# Mutations in a minibinder against a Brevibacterium DUF192 domain-containing protein

Target sequence: MKNLNKKAREVCLTTPHGTDFRVKLAGTALRRLRGLFFSDAPALMIVPCSSVHSIGFNRPLEVAYIDKDGQVLTVKDLKPWNMHMPVRNAHAVLEANPGLLGQWGIDQGARIILAEET

Starting binder sequence: SEDLDFLIERAAEVLAELVAQGATEEAKDRVFKIFLPWAETEKDREELLAFMEREYDKLKKKKKAQQ

The two are predicted to dock like this:
């Protein structure tokens, strides 16, 4: 996660099982403020980030909290009109529509790394 | 406490977003109900409430002056 280009609009990530996936990236201050609230995207990675909220949001999300080494610390549900307190050691979050993190095999203890390439 | 400092900072950000979007008093009240239970002590809750009321009023006046 330390080599992440925060100015990129997307990032490609790999689970330990070798599954690559692409997500929108909010690595700049403006994109971090907006989150998924104003996006059609099914998922968003936010960096740096240790807490999220869903105020004004009318659908639930799942949120993976990720440390600086790419390890998933915990996965929490985020109900509409709600918030999370900061998660200790979190450096990034991956917000996603319900069920999508499960599709990608992302649960507590998973390691997510930057995928190389084109 | 560190939790109170976080709550104050996050509340300021959320209230600014609410005012910018022209949210109703109902939405404001809902936000207050979301934040206040996180304050661990009665003293912290009273301080958070006072802050959120002052901040919301300040932001509303600022937006009105910009019209």
């Amino acid at each position: 996660m330390k080599n992440l280009n925060k100015k990129a609009r997307e990032v490609c990530l790999t689970t330990p099982h070798g599954t690559d996936f692409r997500v929108k990236l909010a690595g700049t201050a403006l994109r971090r403020l907006r989150g998924l609230f104003f996006s059609d995207a099914p998922a968003l990675m936010i960096v740096p980030c240790s807490s999220v909220h869903s105020i004004g949001f009318n659908r639930p999300l799942e949120v993976a909290y990720i440390d600086k080494d790419g390890q998933v610390l915990t996965v929490k549900d985020l109900k509409p009109w709600n918030m999370h307190m900061p998660v200790r050691n979190a450096h990034a979050v991956l917000e996603a529509n319900p069920g999508l993190l499960g599709q990608w095999g992302i649960d507590q203890g998973a390691r997510i790394i930057l995928a190389e390439e084109t | 406490s560190e939790d109170l400092d976080f709550l104050i900072e996050r509340a300021a950000e959320v209230l600014a977003e609410l005012v910018a979007q022209g949210a109703t008093e109902e939405a404001k009240d809902r936000v207050f109900k979301i934040f206040l239970p996180w304050a661990e002590t009665e003293k912290d809750r009273e301080e958070l409430l006072a802050f959120m009321e002052r901040e919301y009023d300040k932001l509303k006046k600022k937006k009105k002056a910009q019209q």

All structures and outcomes described here were predicted by computation, and none was tested experimentally.

## Methionine in place of Arg10

Methionine in place of the binder's Arg10 left the prediction about level, and the starting design remained the template for further mutations. This first-helix position lost its hydrogen bond to target Ser51 and rested against His53 instead, while binder Glu13 gained a salt bridge to target Arg32. The gains may have offset the loss.

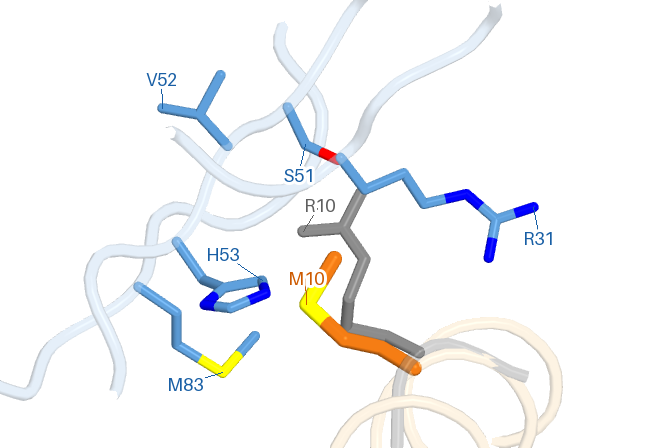
Methionine (orange) in place of Arg10 (gray), with target Arg31, Ser51 and His53 in blue. Each close-up shows one of several predicted models, with close polar atoms joined by dashes; some don't hold up in repeat predictions, and the text doesn't count them.

## Arginine in place of Asp3

Arginine in place of Asp3, early in the first helix, was expected to help, and this design became the template. Both side chains lay against target Met85. Arginine's longer hydrocarbon stem may suit that nonpolar neighbour better than a short carboxylate does.

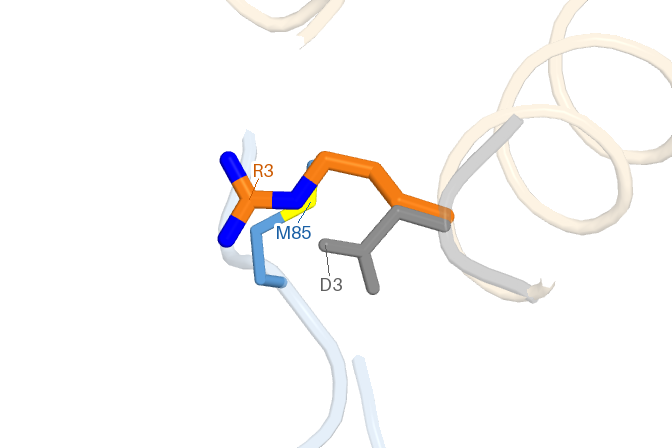
Arginine in place of Asp3, beside target Met85.

## Tyrosine in place of Phe6, glutamine in place of Arg10

With tyrosine in place of Phe6 and glutamine in place of Arg10, the design came out far behind in the prediction. It could not be placed reliably on the target. In the template, Phe6 had covered target Ser51, Met85 and Pro86, and Arg10 had hydrogen-bonded to Ser51. Disturbing either could have been responsible.

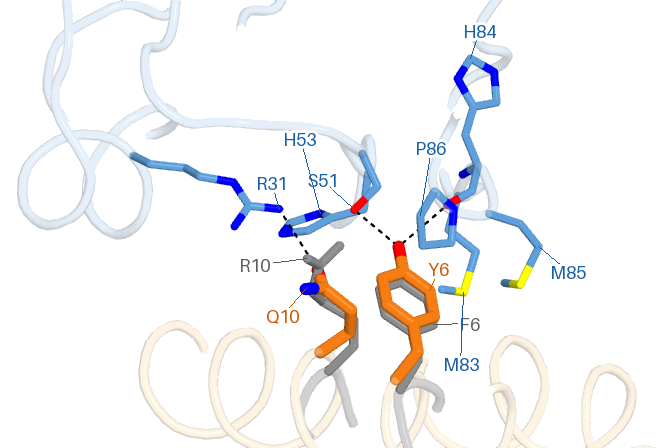
Tyrosine and glutamine in place of Phe6 and Arg10, with target Ser51, Met85 and Pro86.

## Alanine in place of Arg30

Alanine in place of Arg30, on the second helix, was expected to hurt. Arginine had lain against target Trp81, which alanine's methyl group scarcely reached, suggesting that the ring needed a longer partner.

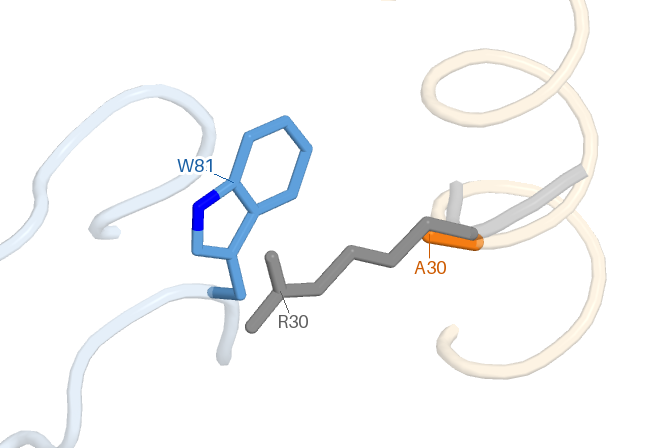
Alanine in place of Arg30, beside target Trp81.

## Tyrosine in place of Phe6

Tyrosine in place of Phe6, this time alone, was expected to make a far weaker binder. No dependable binding geometry emerged, so an added hydroxyl was enough to unsettle the model. The site formed by target Ser51, Met85 and Pro86 may have lacked room or a hydrogen-bond partner for it.

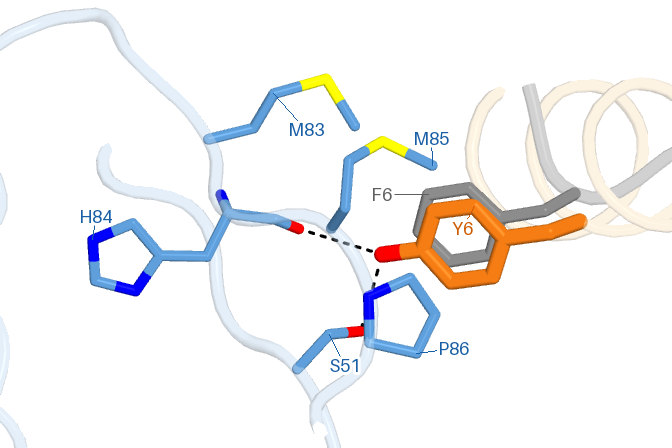
Tyrosine in place of Phe6, with target Ser51, Met85 and Pro86.

## Tryptophan in place of Arg30

Tryptophan in place of Arg30 came out far behind in the prediction. Arginine's contact with target Trp81 gave way to an uncertain complex. Although aromatic rings often pair well, a broad, rigid indole probably could not fit where a flexible chain had lain.

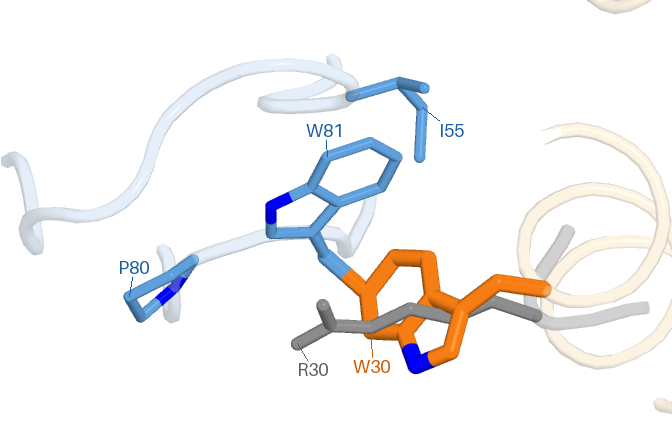
Tryptophan in place of Arg30, with target Ile55, Pro80 and Trp81.

## Isoleucine in place of Phe6, glutamate in place of Arg10

Together, isoleucine in place of Phe6 and glutamate in place of Arg10 were expected to hurt greatly. The binder's position became uncertain. Arg10 had sat near the like-charged target Arg31, so an acid might seem suitable there, but any benefit was apparently outweighed by losing the ring against target Met85 and Pro86, arginine's bond to Ser51, or both.

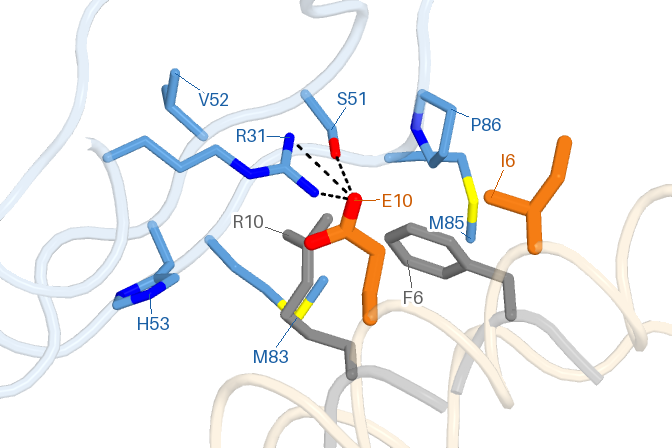
Isoleucine and glutamate in place of Phe6 and Arg10, with target Arg31, Ser51, Met85 and Pro86.

## Phenylalanine in place of Arg3, aspartate in place of Val31

The design with phenylalanine in place of Arg3 and aspartate in place of Val31 was expected to be a much weaker binder, and its contacts could not be assigned. Arg3 had touched target Met85, while Val31 had grazed Ile55 and Trp81. Burying a charge beside those nonpolar residues was a plausible cost, though neither mutation was tried alone.

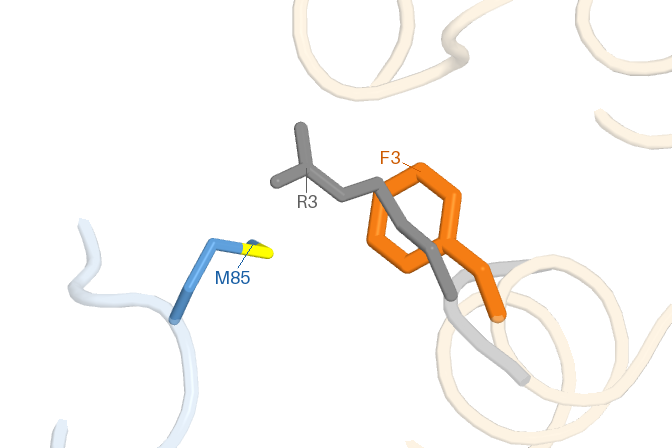
Phenylalanine in place of Arg3, overlaid on the template's pose beside target Met85.

## Valine in place of Ile34, glutamine in place of Trp38

Valine in place of Ile34 and glutamine in place of Trp38 came out ahead in the prediction, and both entered the template. Val34 kept isoleucine's contacts with target Trp81, Asn82 and Met83 and added Ile55. Gln38 retained target Met83 but lost Met85. Elsewhere, binder Leu7 reached Met83 and binder Phe35 left Ile55. Smaller side chains may have let the helices settle differently against the target's loops, but the credit belonged to the pair.

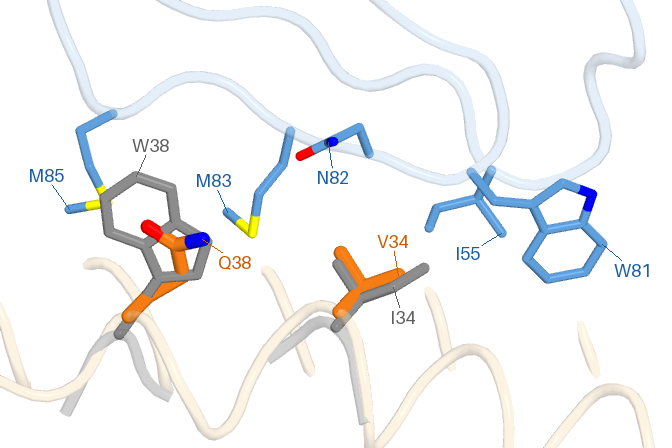
Valine and glutamine in place of Ile34 and Trp38, with target Ile55, Trp81, Met83 and Met85.

## Methionine in place of Arg10, lysine in place of Arg30

Combining methionine in place of Arg10 with lysine in place of Arg30 was expected to weaken binding. Met10 escaped the repulsion from target Arg31 but traded the Ser51 hydrogen bond for contact with His53. Lys30 still met target Trp81. Binder Glu13 touched target Arg32 without the salt bridge seen earlier, perhaps leaving the lost bond uncompensated.

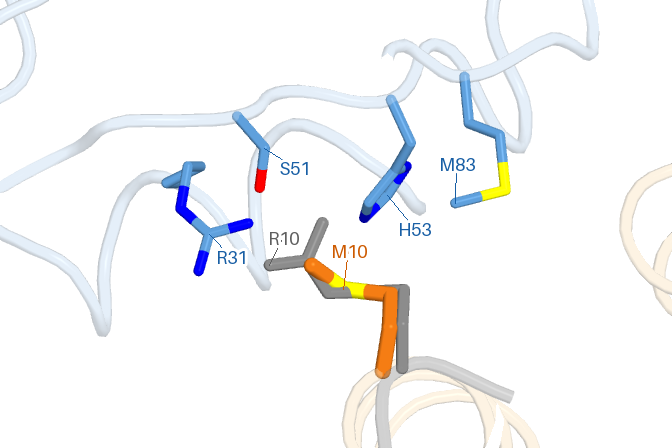
Methionine in place of Arg10, with target Arg31, Ser51 and His53.

## Lysine in place of Arg30

By itself, lysine in place of Arg30 made little difference to the prediction, and arginine stayed. Either long, flexible chain could lie along target Trp81. The preceding setback therefore seemed to stem from Met10 in this template, or from the combination.

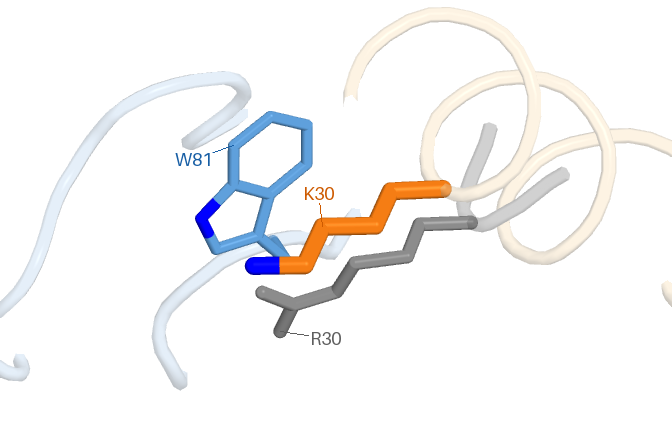
Lysine in place of Arg30, beside target Trp81.

## Leucine in place of Arg30, tyrosine in place of Val34

Leucine in place of Arg30 and tyrosine in place of Val34 put the design far behind in the prediction, with no trustworthy complex. Val34 had nestled among target Ile55, Trp81, Asn82 and Met83, where tyrosine was probably too large. Leucine may also have fitted Trp81 less well than arginine.

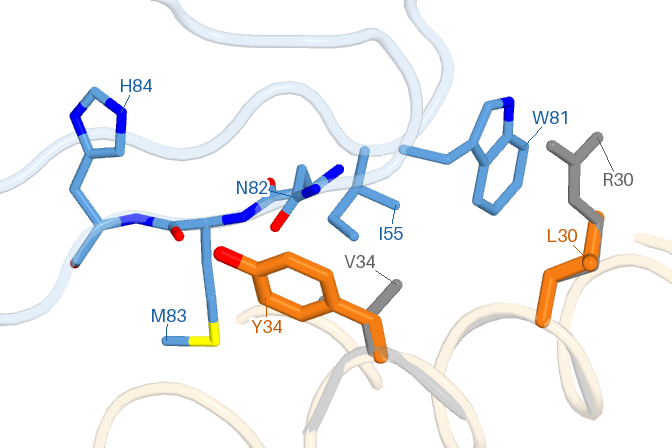
Leucine and tyrosine in place of Arg30 and Val34, overlaid on the template's pose with target Ile55, Trp81 and Met83.

## Glutamine in place of Ala27, aspartate in place of Phe35

Glutamine in place of Ala27, paired with aspartate in place of Phe35, was expected to hurt severely. How this design would dock was unclear. Ala27 had only brushed target Trp81, whereas Phe35 had leaned on Met83, so exchanging that hydrophobic ring for a charge seemed the likelier cause.

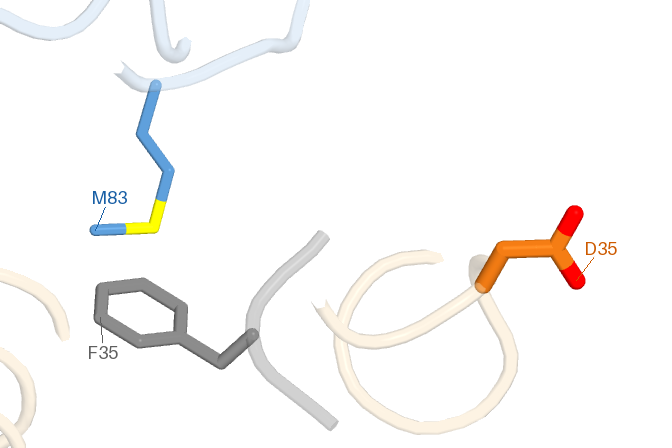
Aspartate in place of Phe35, overlaid on the template's pose beside target Met83.

## Histidine in place of Phe6, serine in place of Val34

With histidine in place of Phe6 and serine in place of Val34, the design was expected to be a far weaker binder and had no reliable placement. Both original residues had touched target Met83 and its neighbours. Polar replacements presumably suited that largely nonpolar surface poorly, though their effects could not be separated.

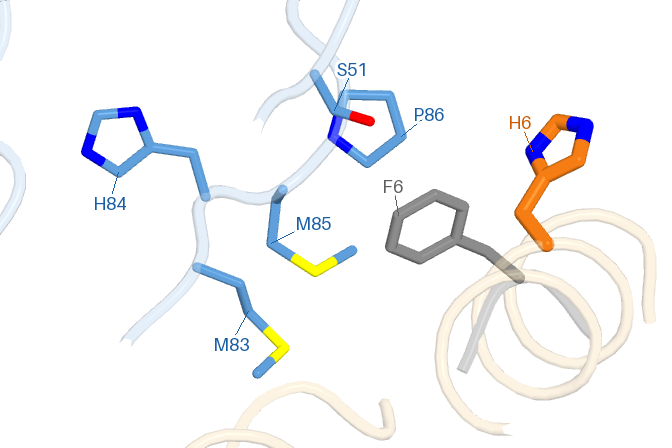
Histidine in place of Phe6, with target Ser51, Met83, Met85 and Pro86.

## Tryptophan in place of Ala27, threonine in place of Val31

Tryptophan in place of Ala27 and threonine in place of Val31 were expected to give a stronger binder, which became the template. Trp27 spread over target Gly56 and Trp81, where alanine had hardly reached. Thr31 sat against target Ile55, which valine had only grazed. Binder Gln21 also gained contact with target Leu36, while binder Phe6 lost Met83. Fuller packing at either mutated position could have contributed.

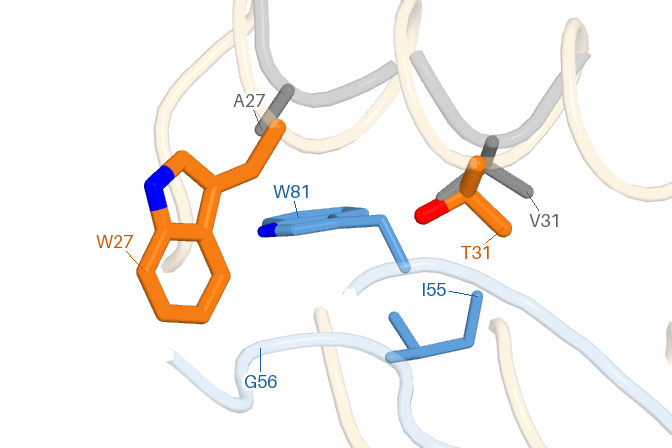
Tryptophan and threonine in place of Ala27 and Val31, with target Ile55, Gly56 and Trp81.

## Methionine in place of Arg30, phenylalanine in place of Gln38

Methionine in place of Arg30 and phenylalanine in place of Gln38 came out about even in the prediction and were not kept. Met30 preserved the contact with target Trp81, and Phe38 touched target Met83 and Met85, as Gln38 did in this template. Unless opposing effects cancelled, position 30 did not need a charge, nor position 38 a polar group.

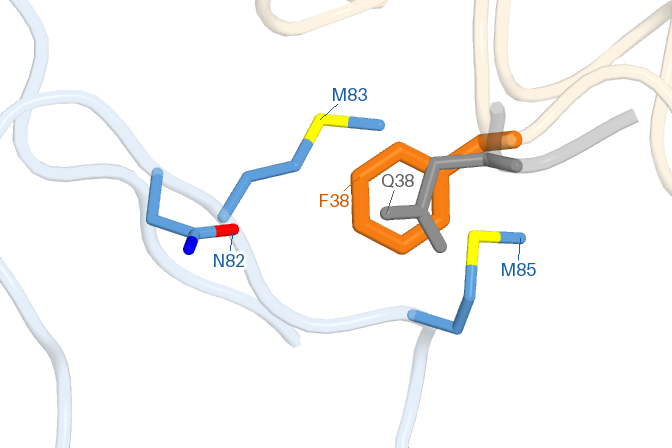
Phenylalanine in place of Gln38, with target Asn82, Met83 and Met85.

## Alanine in place of Trp27

Restoring alanine in place of Trp27 was expected neither to help nor to hurt appreciably, and the template kept tryptophan. Contact with target Gly56 vanished and that with Trp81 became marginal, so the large ring apparently added little. This pointed to Thr31 as the main source of the pair's earlier gain.

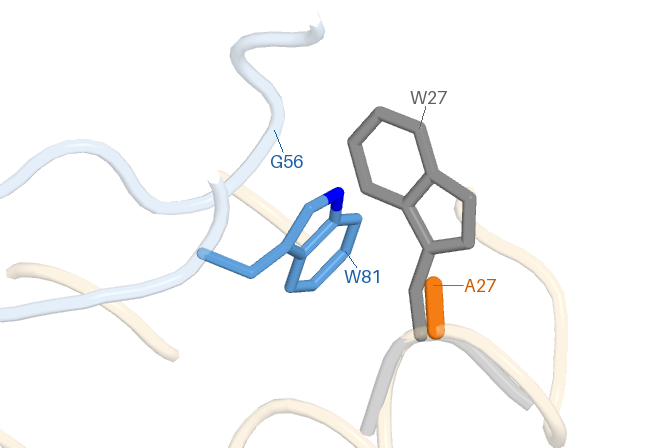
Alanine in place of Trp27, with target Gly56 and Trp81.

## Valine in place of Arg30, methionine in place of Val34

Valine in place of Arg30 and methionine in place of Val34 fell far behind in the prediction, leaving the binding geometry unresolved. Valine may have been too short to cover target Trp81, or methionine too long for the space between target Ile55 and Met83.

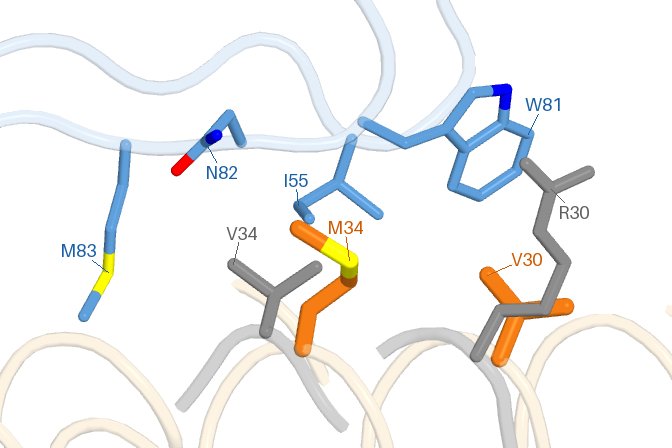
Valine and methionine in place of Arg30 and Val34, with target Ile55, Trp81 and Met83.

## The final design

The best design carried Arg3, Trp27, Thr31, Val34 and Gln38. It came out far ahead of the start in the prediction, with a confidently modelled interface.

Final binder sequence: SERLDFLIERAAEVLAELVAQGATEEWKDRTFKVFLPQAETEKDREELLAFMEREYDKLKKKKKAQQ

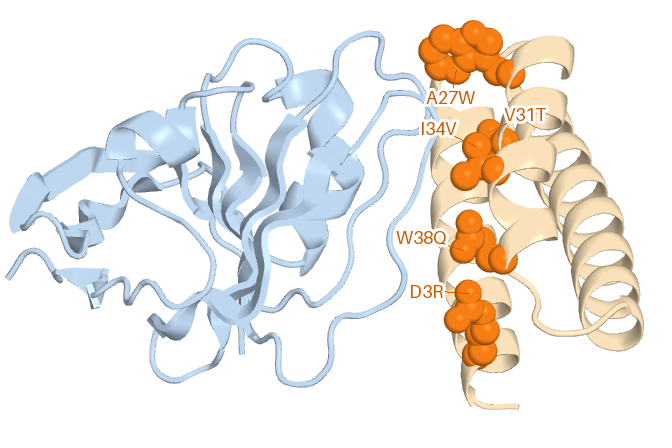
The final complex, with the target pale blue, the binder pale orange and side chains that differ from the start as orange spheres.

## What this target wants from a binder

The predictions favored two helices fitted closely against the target's largely nonpolar loop residues Ile55, Trp81, Met83, Met85 and Pro86. On the binder's first helix, they favored phenylalanine at position 6, where even tyrosine was very costly, and arginine over aspartate at position 3. Arg10 supplied a hydrogen bond to target Ser51, although methionine matched it in the starting design.

On the second helix, they favored a long, flexible, unbranched side chain at position 30 against target Trp81, and threonine at 31 against Ile55. Compact, nonpolar valine at 34 was preferred in combination with glutamine at 38, and Phe35 remained against target Met83. Positions 27 and 38 appeared more tolerant.

The predictions argued against alanine or tryptophan at position 30. On the weaker evidence of paired mutations, they also argued against larger or polar residues at 34 and aspartate at 31 or 35.